The target is arthropod cytochrome b-c1 complex subunit 7.

Target sequence: MAFRQFVQKYVATKGVKRWFFNRMAYNQYGLYRDDLFYETPEVQEAVRRLPQEIQDARVYRIQRAFQLSISQSVLPKEEWTKFEDDLSNHYLQPYIDEVKREKKEKDLWAKMH

Starting binder sequence: SYEARKARIRRRQEAQLAEILAEFRGEGHEFTPEMMAGIQLFVDFVVKEAANSMNPAYSEREFDEIMAELKGMLRDFVRDFLPYAAQ

Folding the sequences together gives this model.
């Protein structure tokens, strides 16, 4: 565990985040990185905990992206998600982290008893 | 599927890591279990991030290009990690 903080800091750098942002091209569909999480039970619970306004906005963006994908098109360039906006809007990650922390605590408790 | 894509990415990254570690070992570097755990944390992050963000309809050419770029990122990580881990 001695190196966990170094790795966490390294993957949080703008260089790593910018590479994924540019290479995967989800910004052309108006998506944020946190819109892309596969919906495991932990992610589903994290989404459930979001403020309703944020949940509704997420649903809209995903539905819009799906329609764009079906029509084989992208948003006008001025509407593409900007890197700095994406970087500042990792809105789901804290909830996912909390759900995972709670599960780890419950699993440890279950082992003790 | 997501799980298939994730597993495929992980298999390729693990093969790439083995090649990279061999390069650094050839230069005289050694890797403790703690260092390997740190490297695996980086691999875990990259695999998950790529599996989540990669276009599900990717071509084989696009997959190979992405994996080649991720190999470079992994090599850069190990290069940057070694001086830190040696402190």
């Amino acid at each position: 565990m001695a190196f966990r903080q170094f790795v966490q800091k390294y993957v949080a750098t703008k260089g790593v985040k910018r590479w994924f942002f540019n290479r995967m091209a989800y910004n052309q569909y108006g998506l944020y990185r946190d819109d892309l999480f596969y919906e495991t039970p932990e992610v589903q619970e994290a989404v459930r905990r979001l403020p309703q306004e944020i949940q509704d906005a997420r649903v809209y963006r995903i539905q819009r992206a799906f329609q764009l994908s079906i029509s084989q098109s992208v948003l006008p360039k001025e509407e593409w998600t900007k890197f700095e906006d994406d970087l500042s809007n990792h809105y789901l990650q804290p909830y996912i982290d909390e759900v995972k922390r709670e599960k780890k605590e419950k699993d440890l408790w279950a082992k003790m008893h | 599927s997501y799980e298939a894509r994730k597993a495929r990415i992980r298999r390729r990254q693990e093969a790439q890591l083995a090649e990279i570690l061999a390069e650094f070992r050839g230069e005289g570097h050694e890797f403790t279990p703690e260092m390997m755990a740190g490297i695996q944390l980086f691999v875990d992050f990259v695999v998950k991030e790529a599996a989540n963000s990669m276009n599900p309809a990717y071509s084989e050419r696009e997959f190979d290009e992405i994996m080649a770029e991720l190999k470079g990122m992994l090599r850069d990580f190990v290069r940057d990690f070694l001086p830190y881990a040696a402190q």

All structures and binding changes described here come from computer prediction, not from measurement.

## Variant 1

Is predicted binding better after changing the binder's glutamate 49 to valine, or not? It is not; it is worse.

Glu49, in the binder's second helix, lies against the target's Phe20 and forms a salt bridge with its Arg33. Valine keeps the Phe20 contact but has no charge to offer Arg33, which probably explains the loss. The starting design remains the current lead.

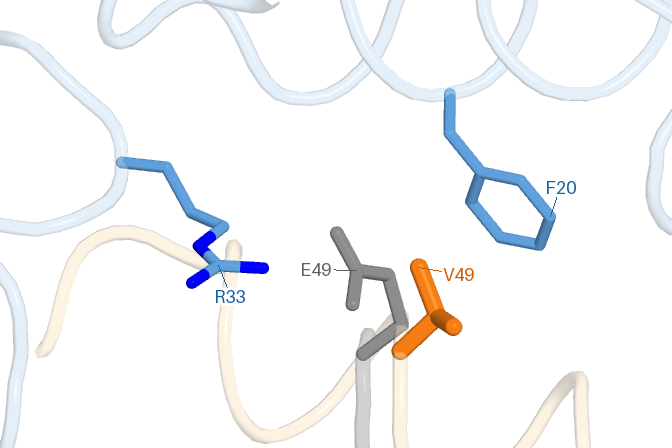
Glutamate 49 to valine near Phe20 and Arg33, with the old side chain in gray, the new one in orange and target residues in blue. Dashes in these pictures mark polar contacts in a single prediction; a bond that most other predictions lack is treated as absent in the text.

## Variant 2

Does changing glutamate 49 to methionine tend to improve or spoil predicted binding? It tends to spoil it.

Methionine is longer and more flexible than valine, yet it too touches the target's Phe20 and leaves Arg33 unpaired. The binder's Glu65 also loses its salt bridge to the target's Arg23. Nonpolar reach seems a poor substitute for charge, so Glu49 stays.

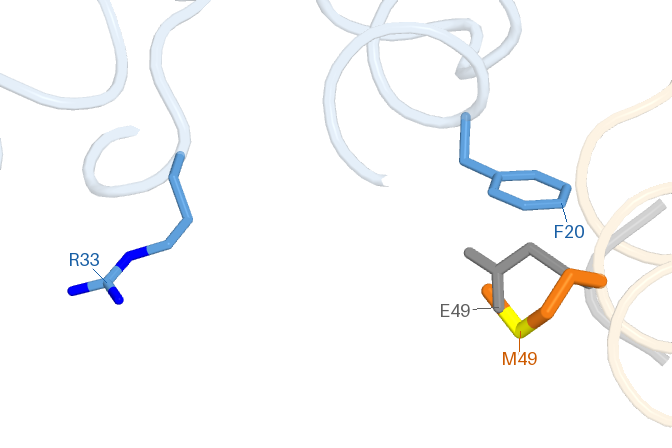
Glutamate 49 to methionine, beside the target's Phe20 and Arg33.

## Variant 3

Is phenylalanine 45 to tyrosine tolerated without loss of predicted affinity? Yes, and the computed affinity even improves.

Phe45, in the second helix, rests on the target's Val11. Tyrosine keeps that contact and adds Val16, while the binder's Met73 also reaches Val16 and its Met54 meets the target's Met24. No hydrogen bond appears for the new hydroxyl, so the gain may come from fuller packing. This variant becomes the current lead.

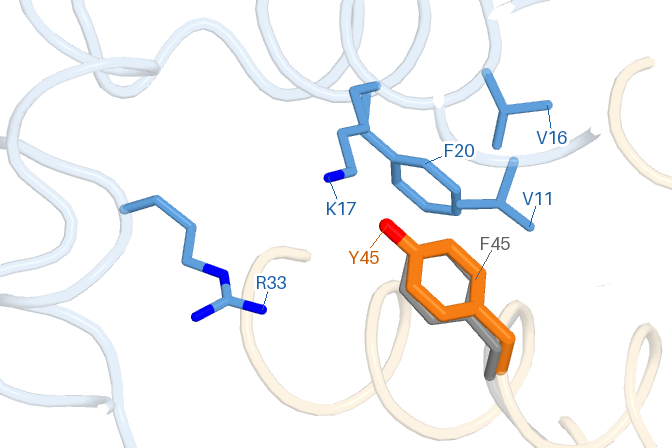
Phenylalanine 45 to tyrosine, with the target's Val11, Val16, Lys17, Phe20 and Arg33.

## Variant 4

Is the variant combining phenylalanine 42 to tryptophan and glutamate 69 to aspartate predicted to be the better binder? No, it is predicted to be far worse.

In the second helix, Phe42 covers the target's Val7, Tyr10 and Val11; the larger tryptophan trades Val7 for Val16. In the third, Glu69 lies against the target's Trp19 and Arg23, hydrogen bonding to one and forming a salt bridge with the other. The shorter aspartate keeps the bridge but loses the hydrogen bond and the packing against Arg23. Either replacement could be responsible, and neither is kept.

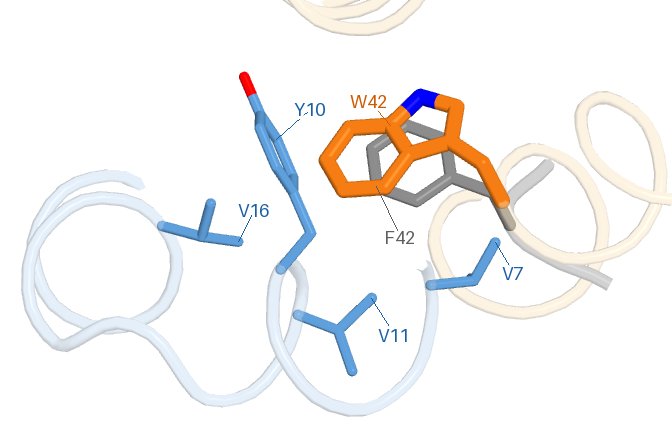
Phenylalanine 42 to tryptophan, among the target's Val7, Tyr10, Val11 and Val16.

## Variant 5

Is binding expected to be better after glycine 38 to alanine together with serine 53 to tyrosine? No, it is expected to be worse.

Both sit in the second helix. Gly38 only grazes the target's Phe3 and Val7, whereas alanine settles against Phe3. Ser53 touches the target's Met24, and tyrosine adds Leu36 and Arg33, with a hydrogen bond to the latter. Although the binder's Met54 loses Met24, these mostly richer contacts do not explain the decline. The pair is dropped.

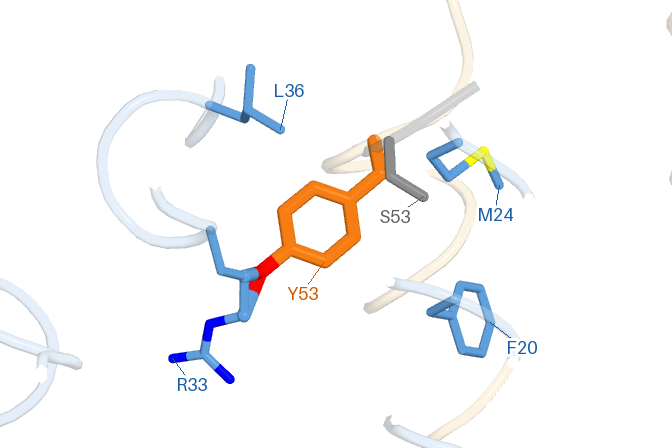
Serine 53 to tyrosine, with the target's Phe20, Met24, Arg33 and Leu36.

## Variant 6

Do alanine 50 to methionine and serine 53 to tryptophan together tend to help or harm modelled binding? They tend to harm it.

Ala50, in the second helix, scarcely reaches the target's Phe20 and Met24; methionine presses on Phe20. Trp53 extends beyond Met24 to the target's Arg33 and Phe37. Meanwhile the binder's Glu49 loses its salt bridge to Arg33, so the added bulk may disturb that pairing. The current lead stands.

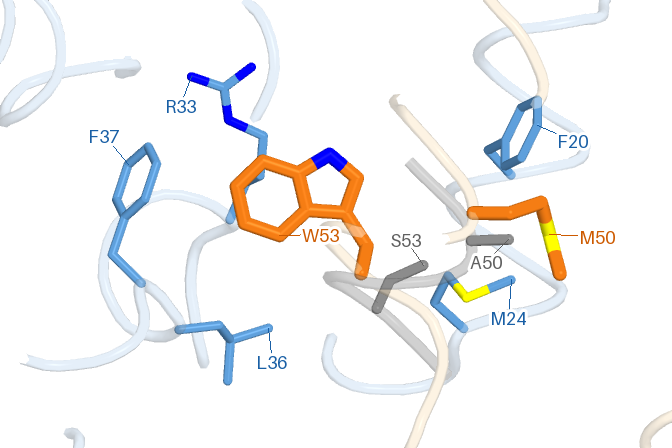
Serine 53 to tryptophan and alanine 50 to methionine, near the target's Phe20, Met24, Arg33, Leu36 and Phe37.

## Variant 7

Is glutamate 65 to valine tolerated without loss of computed affinity? No, predicted affinity falls.

Glu65, in the third helix, only brushes the target's Arg23 in the current lead, and valine makes no lasting contact at all. Even a loosely placed negative charge may help near an arginine, and valine is also less suited to a helix. Glu65 is retained.

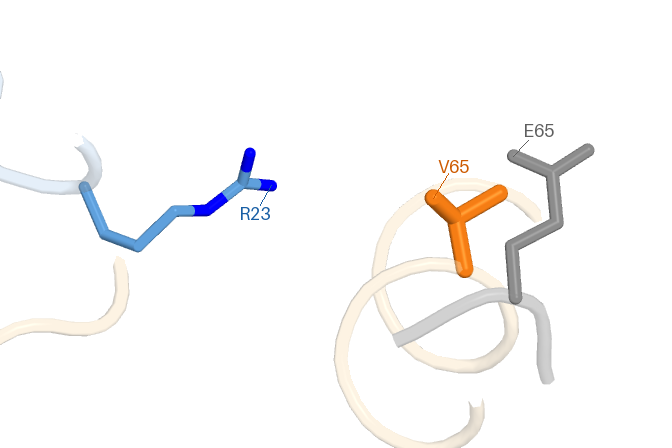
Glutamate 65 to valine, near the target's Arg23.

## Variant 8

Is the variant with asparagine 52 to isoleucine and phenylalanine 77 to tyrosine predicted to bind better? Yes, the prediction is better.

Asn52, in the second helix, hydrogen bonds to the backbone of the target's Tyr38. Isoleucine gives this up and nestles against the target's Arg33, Leu36 and Phe37, a patch whose hydrocarbon surface suits a nonpolar side chain. In the third helix, Phe77 touches the target's Phe6, Val7 and Tyr10, while tyrosine shifts to Tyr10 and Val11. Elsewhere the binder's Leu41 loses the target's Arg4, and its Phe42 and Asp80 lose packing and a hydrogen bond, respectively, with Tyr10. The credit cannot be divided, and both replacements enter the current lead.

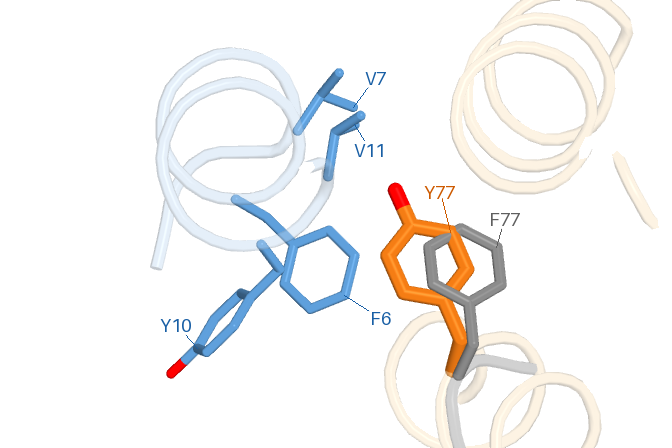
Phenylalanine 77 to tyrosine, with the target's Phe6, Val7, Tyr10 and Val11.

## Variant 9

Is predicted binding better after glutamate 49 to aspartate, or not? It is much worse.

Aspartate keeps the negative charge but is one carbon shorter. The binder can no longer be placed reliably on the target, so the new contacts are unknown. Glutamate's length may be needed to lie along the target's Phe20 and still reach Arg33. Glu49 stays.

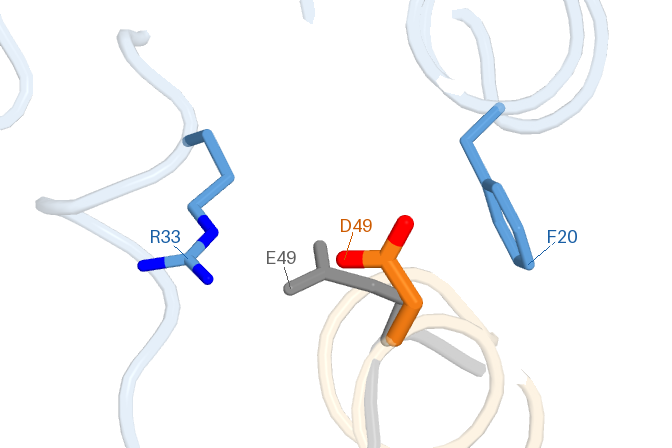
Glutamate 49 to aspartate, laid onto the earlier design's pose beside the target's Phe20 and Arg33.

## Variant 10

Do tyrosine 77 to aspartate and phenylalanine 81 to arginine tend to improve or spoil predicted binding? They spoil it badly.

In the current lead, these third-helix rings cover a greasy stretch of the target: Tyr77 touches Tyr10 and Val11, and Phe81 touches Phe3, Phe6 and Val7. The variant yields no trustworthy arrangement of the complex. Burying charges against such a surface is probably costly, though each replacement's share is unknown. Both are discarded.

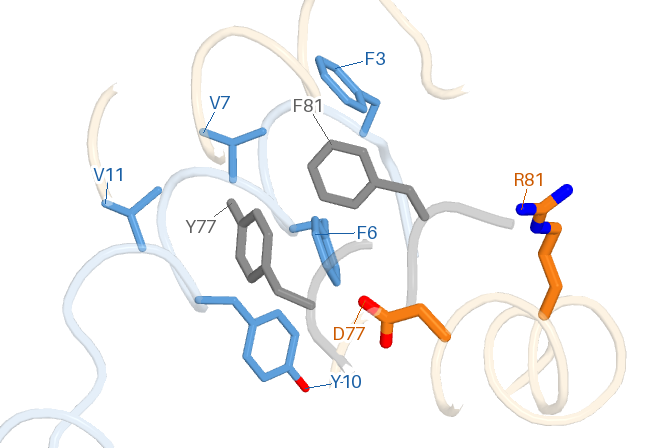
Tyrosine 77 to aspartate and phenylalanine 81 to arginine, laid onto the earlier design's pose with the target's Phe3, Phe6, Val7, Tyr10 and Val11.

## Variant 11

Is glutamate 49 to tyrosine tolerated without loss of modelled affinity? No, the predicted loss is large.

An aromatic ring might seem a natural partner for the target's Phe20, but how this variant sits on the target is left uncertain. Tyrosine cannot form glutamate's salt bridge with Arg33, and its bulk may be a further burden. The current lead is unchanged.

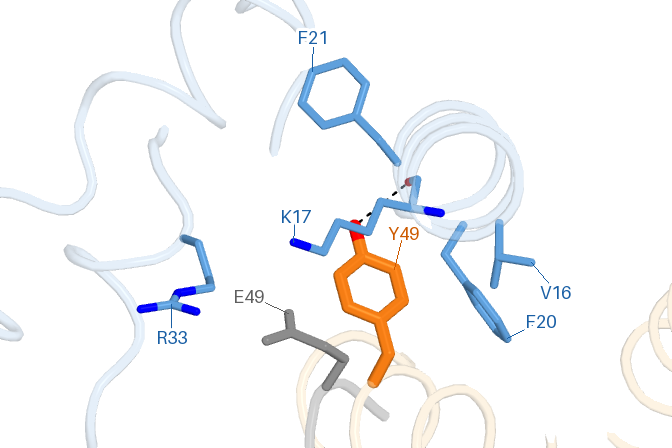
Glutamate 49 to tyrosine, with the target's Val16, Lys17, Phe20, Phe21 and Arg33.

## Variant 12

Is the proline 83 to alanine variant predicted to be the stronger binder? Yes, it is predicted to be stronger.

Neither side chain makes lasting contact with the target. Proline lacks the backbone hydrogen that helices use for bonding, so alanine may steady the end of the third helix. The binder's Asp80 regains its hydrogen bond to the target's Tyr10, Phe42 returns to that ring, and Leu41 returns to the target's Arg4, although the binder's Tyr45 and Tyr77 lose some packing. Ala83 joins the current lead.

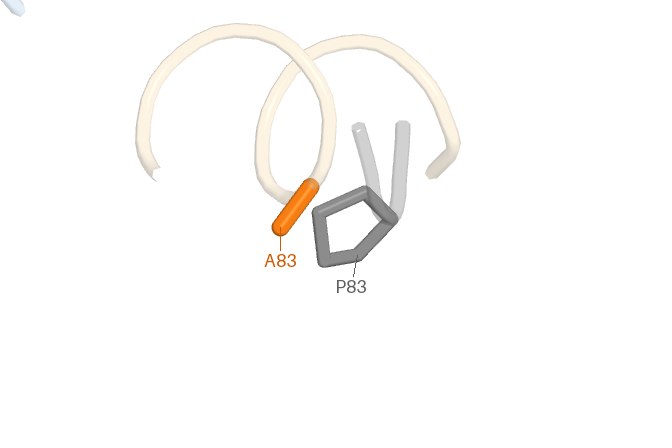
Proline 83 to alanine, with no target residue close enough to be drawn.

## Variant 13

Is computed binding better after alanine 37 to glutamate plus phenylalanine 81 to leucine? It is no better, staying about the same.

Ala37, in the second helix, touches the target's Met1; glutamate instead forms a salt bridge with its Arg4. Leu81 covers the target's Phe3 and Phe6 as phenylalanine does. The new bridge brings no evident net gain, perhaps because it replaces another contact. The pair is not carried forward.

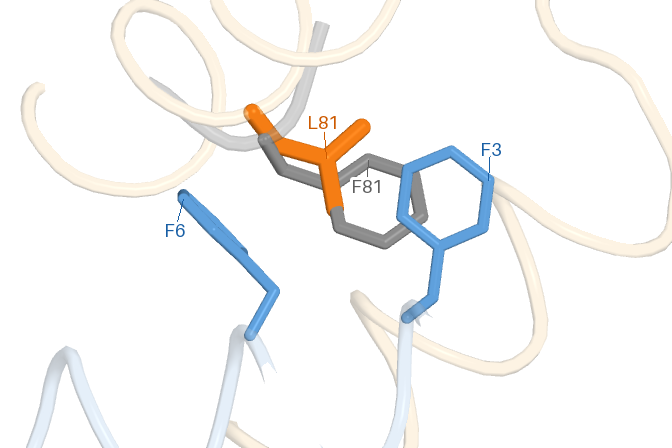
Phenylalanine 81 to leucine, beside the target's Phe3 and Phe6.

## Variant 14

Do glutamate 49 to serine and methionine 73 to arginine tend to strengthen or weaken predicted binding? They tend to weaken it.

Serine still touches the target's Phe20 but forfeits the salt bridge to Arg33. Met73, in the third helix, lies against the target's Val16 and Trp19, and arginine keeps only Trp19. Both the lost charge pair and the lost nonpolar contact are plausible causes. Neither replacement is kept.

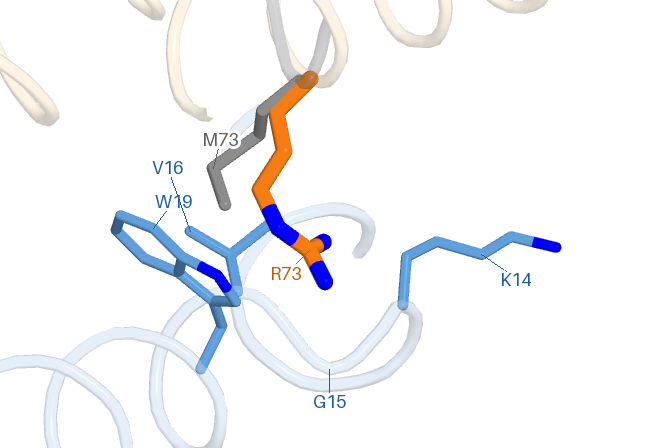
Methionine 73 to arginine, with the target's Lys14, Gly15, Val16 and Trp19.

## Variant 15

Are isoleucine 52 to valine and tyrosine 77 to glutamate tolerated without loss of predicted affinity? No, the computed affinity drops.

Valine, one carbon smaller, keeps the target's Phe37 but no longer reaches Arg33 or Leu36. Tyr77 rests on the target's Phe6 and Tyr10 in the current lead, whereas glutamate only skims Tyr10. Both replacements remove nonpolar packing, so either may contribute. The current lead stands.

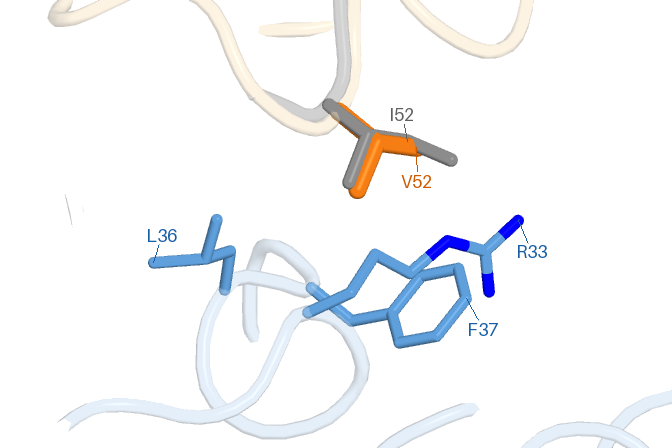
Isoleucine 52 to valine, near the target's Arg33, Leu36 and Phe37.

## Variant 16

Is the variant with leucine 41 to tryptophan and aspartate 76 to glutamine predicted to be the better binder? No, it is predicted to be comparable.

Leu41, in the second helix, touches the target's Arg4 and Val7, and tryptophan adds Phe3. Position 76, in the third helix, hardly meets the target's Tyr10 with either side chain. There seems to be room for the larger ring but no clear reward, and the pair is set aside.

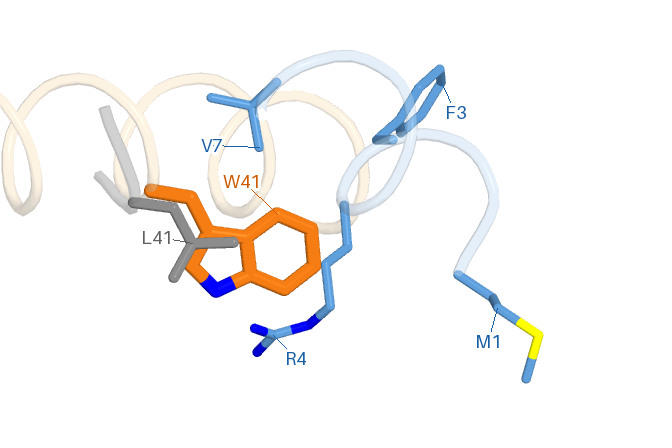
Leucine 41 to tryptophan, with the target's Met1, Phe3, Arg4 and Val7.

## Variant 17

Is modelled binding better after glutamate 49 to glutamine, or not? It is far worse.

Glutamine has nearly the same shape, still lies against the target's Phe20 and even hydrogen bonds to Arg33. What it lacks is charge, which suggests that the salt bridge itself matters. The contacts do not explain why this drop exceeds those with valine and methionine, which are compared with an earlier lead. Glu49 stays.

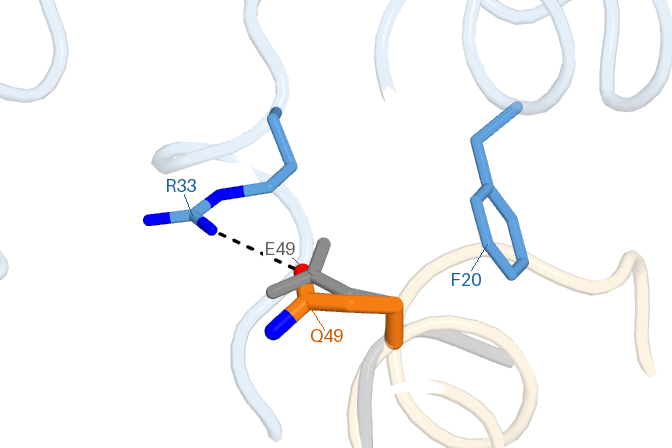
Glutamate 49 to glutamine, beside the target's Phe20 and Arg33.

## Variant 18

Does phenylalanine 81 to leucine, on its own, tend to improve or spoil predicted binding? It seems to do neither.

Leucine keeps the contacts with the target's Phe3 and Phe6, and the binder's Tyr77 picks up the target's Val7. A sizeable nonpolar side chain appears sufficient here, aromatic or not. This also suggests that Glu37 adds little in variant 13. Phe81 is retained.

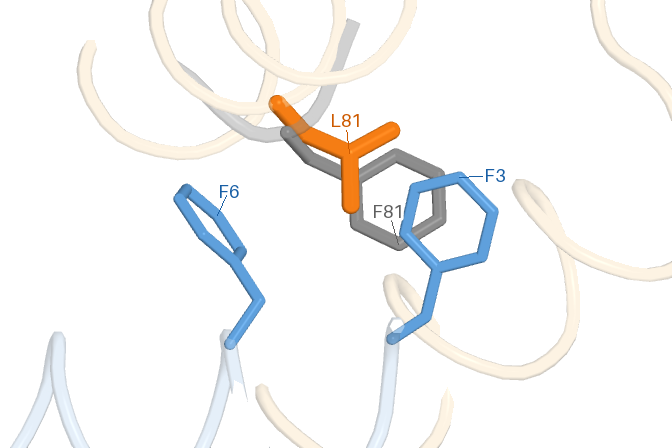
Phenylalanine 81 to leucine as a single replacement, near the target's Phe3 and Phe6.

## What the target wants

The best design overall is variant 12, which carries Tyr45, Ile52, Tyr77 and Ala83. It has a confidently modelled interface and is predicted to bind far better than the starting design.

Final binder sequence: SYEARKARIRRRQEAQLAEILAEFRGEGHEFTPEMMAGIQLFVDYVVKEAAISMNPAYSEREFDEIMAELKGMLRDYVRDFLAYAAQ

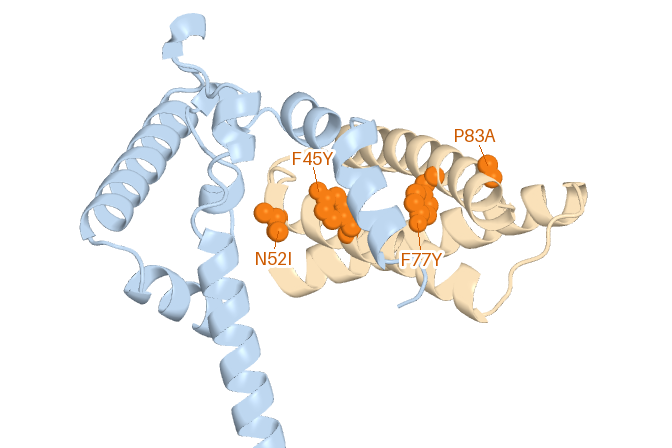
The whole final complex, with the target in pale blue, the binder in pale orange and side chains that differ from the start as orange spheres.

The predictions favor broad nonpolar cover from the binder's second and third helices. The binder's Phe42, Tyr45, Met73, Tyr77 and Phe81 spread across the target's Phe3, Phe6, Tyr10, Val11, Val16 and Trp19, with tyrosine preferred to phenylalanine at 45 and leucine acceptable at 81. Ile52 suits the target's Leu36 and Phe37, though its benefit is seen only together with Tyr77. Just off the interface, alanine is favored over proline at 83.

They also favor glutamates facing the target's arginines: Glu65 and Glu69 near Arg23, and above all Glu49 at Arg33, where both charge and length appear to count and every alternative tried fares worse.

The predictions argue against replacing Glu49 and, on the less certain evidence of paired replacements, against charges at 73, 77 or 81, large rings at 53, and tryptophan at 42 combined with aspartate at 69. Extra contacts alone do not ensure better predicted binding.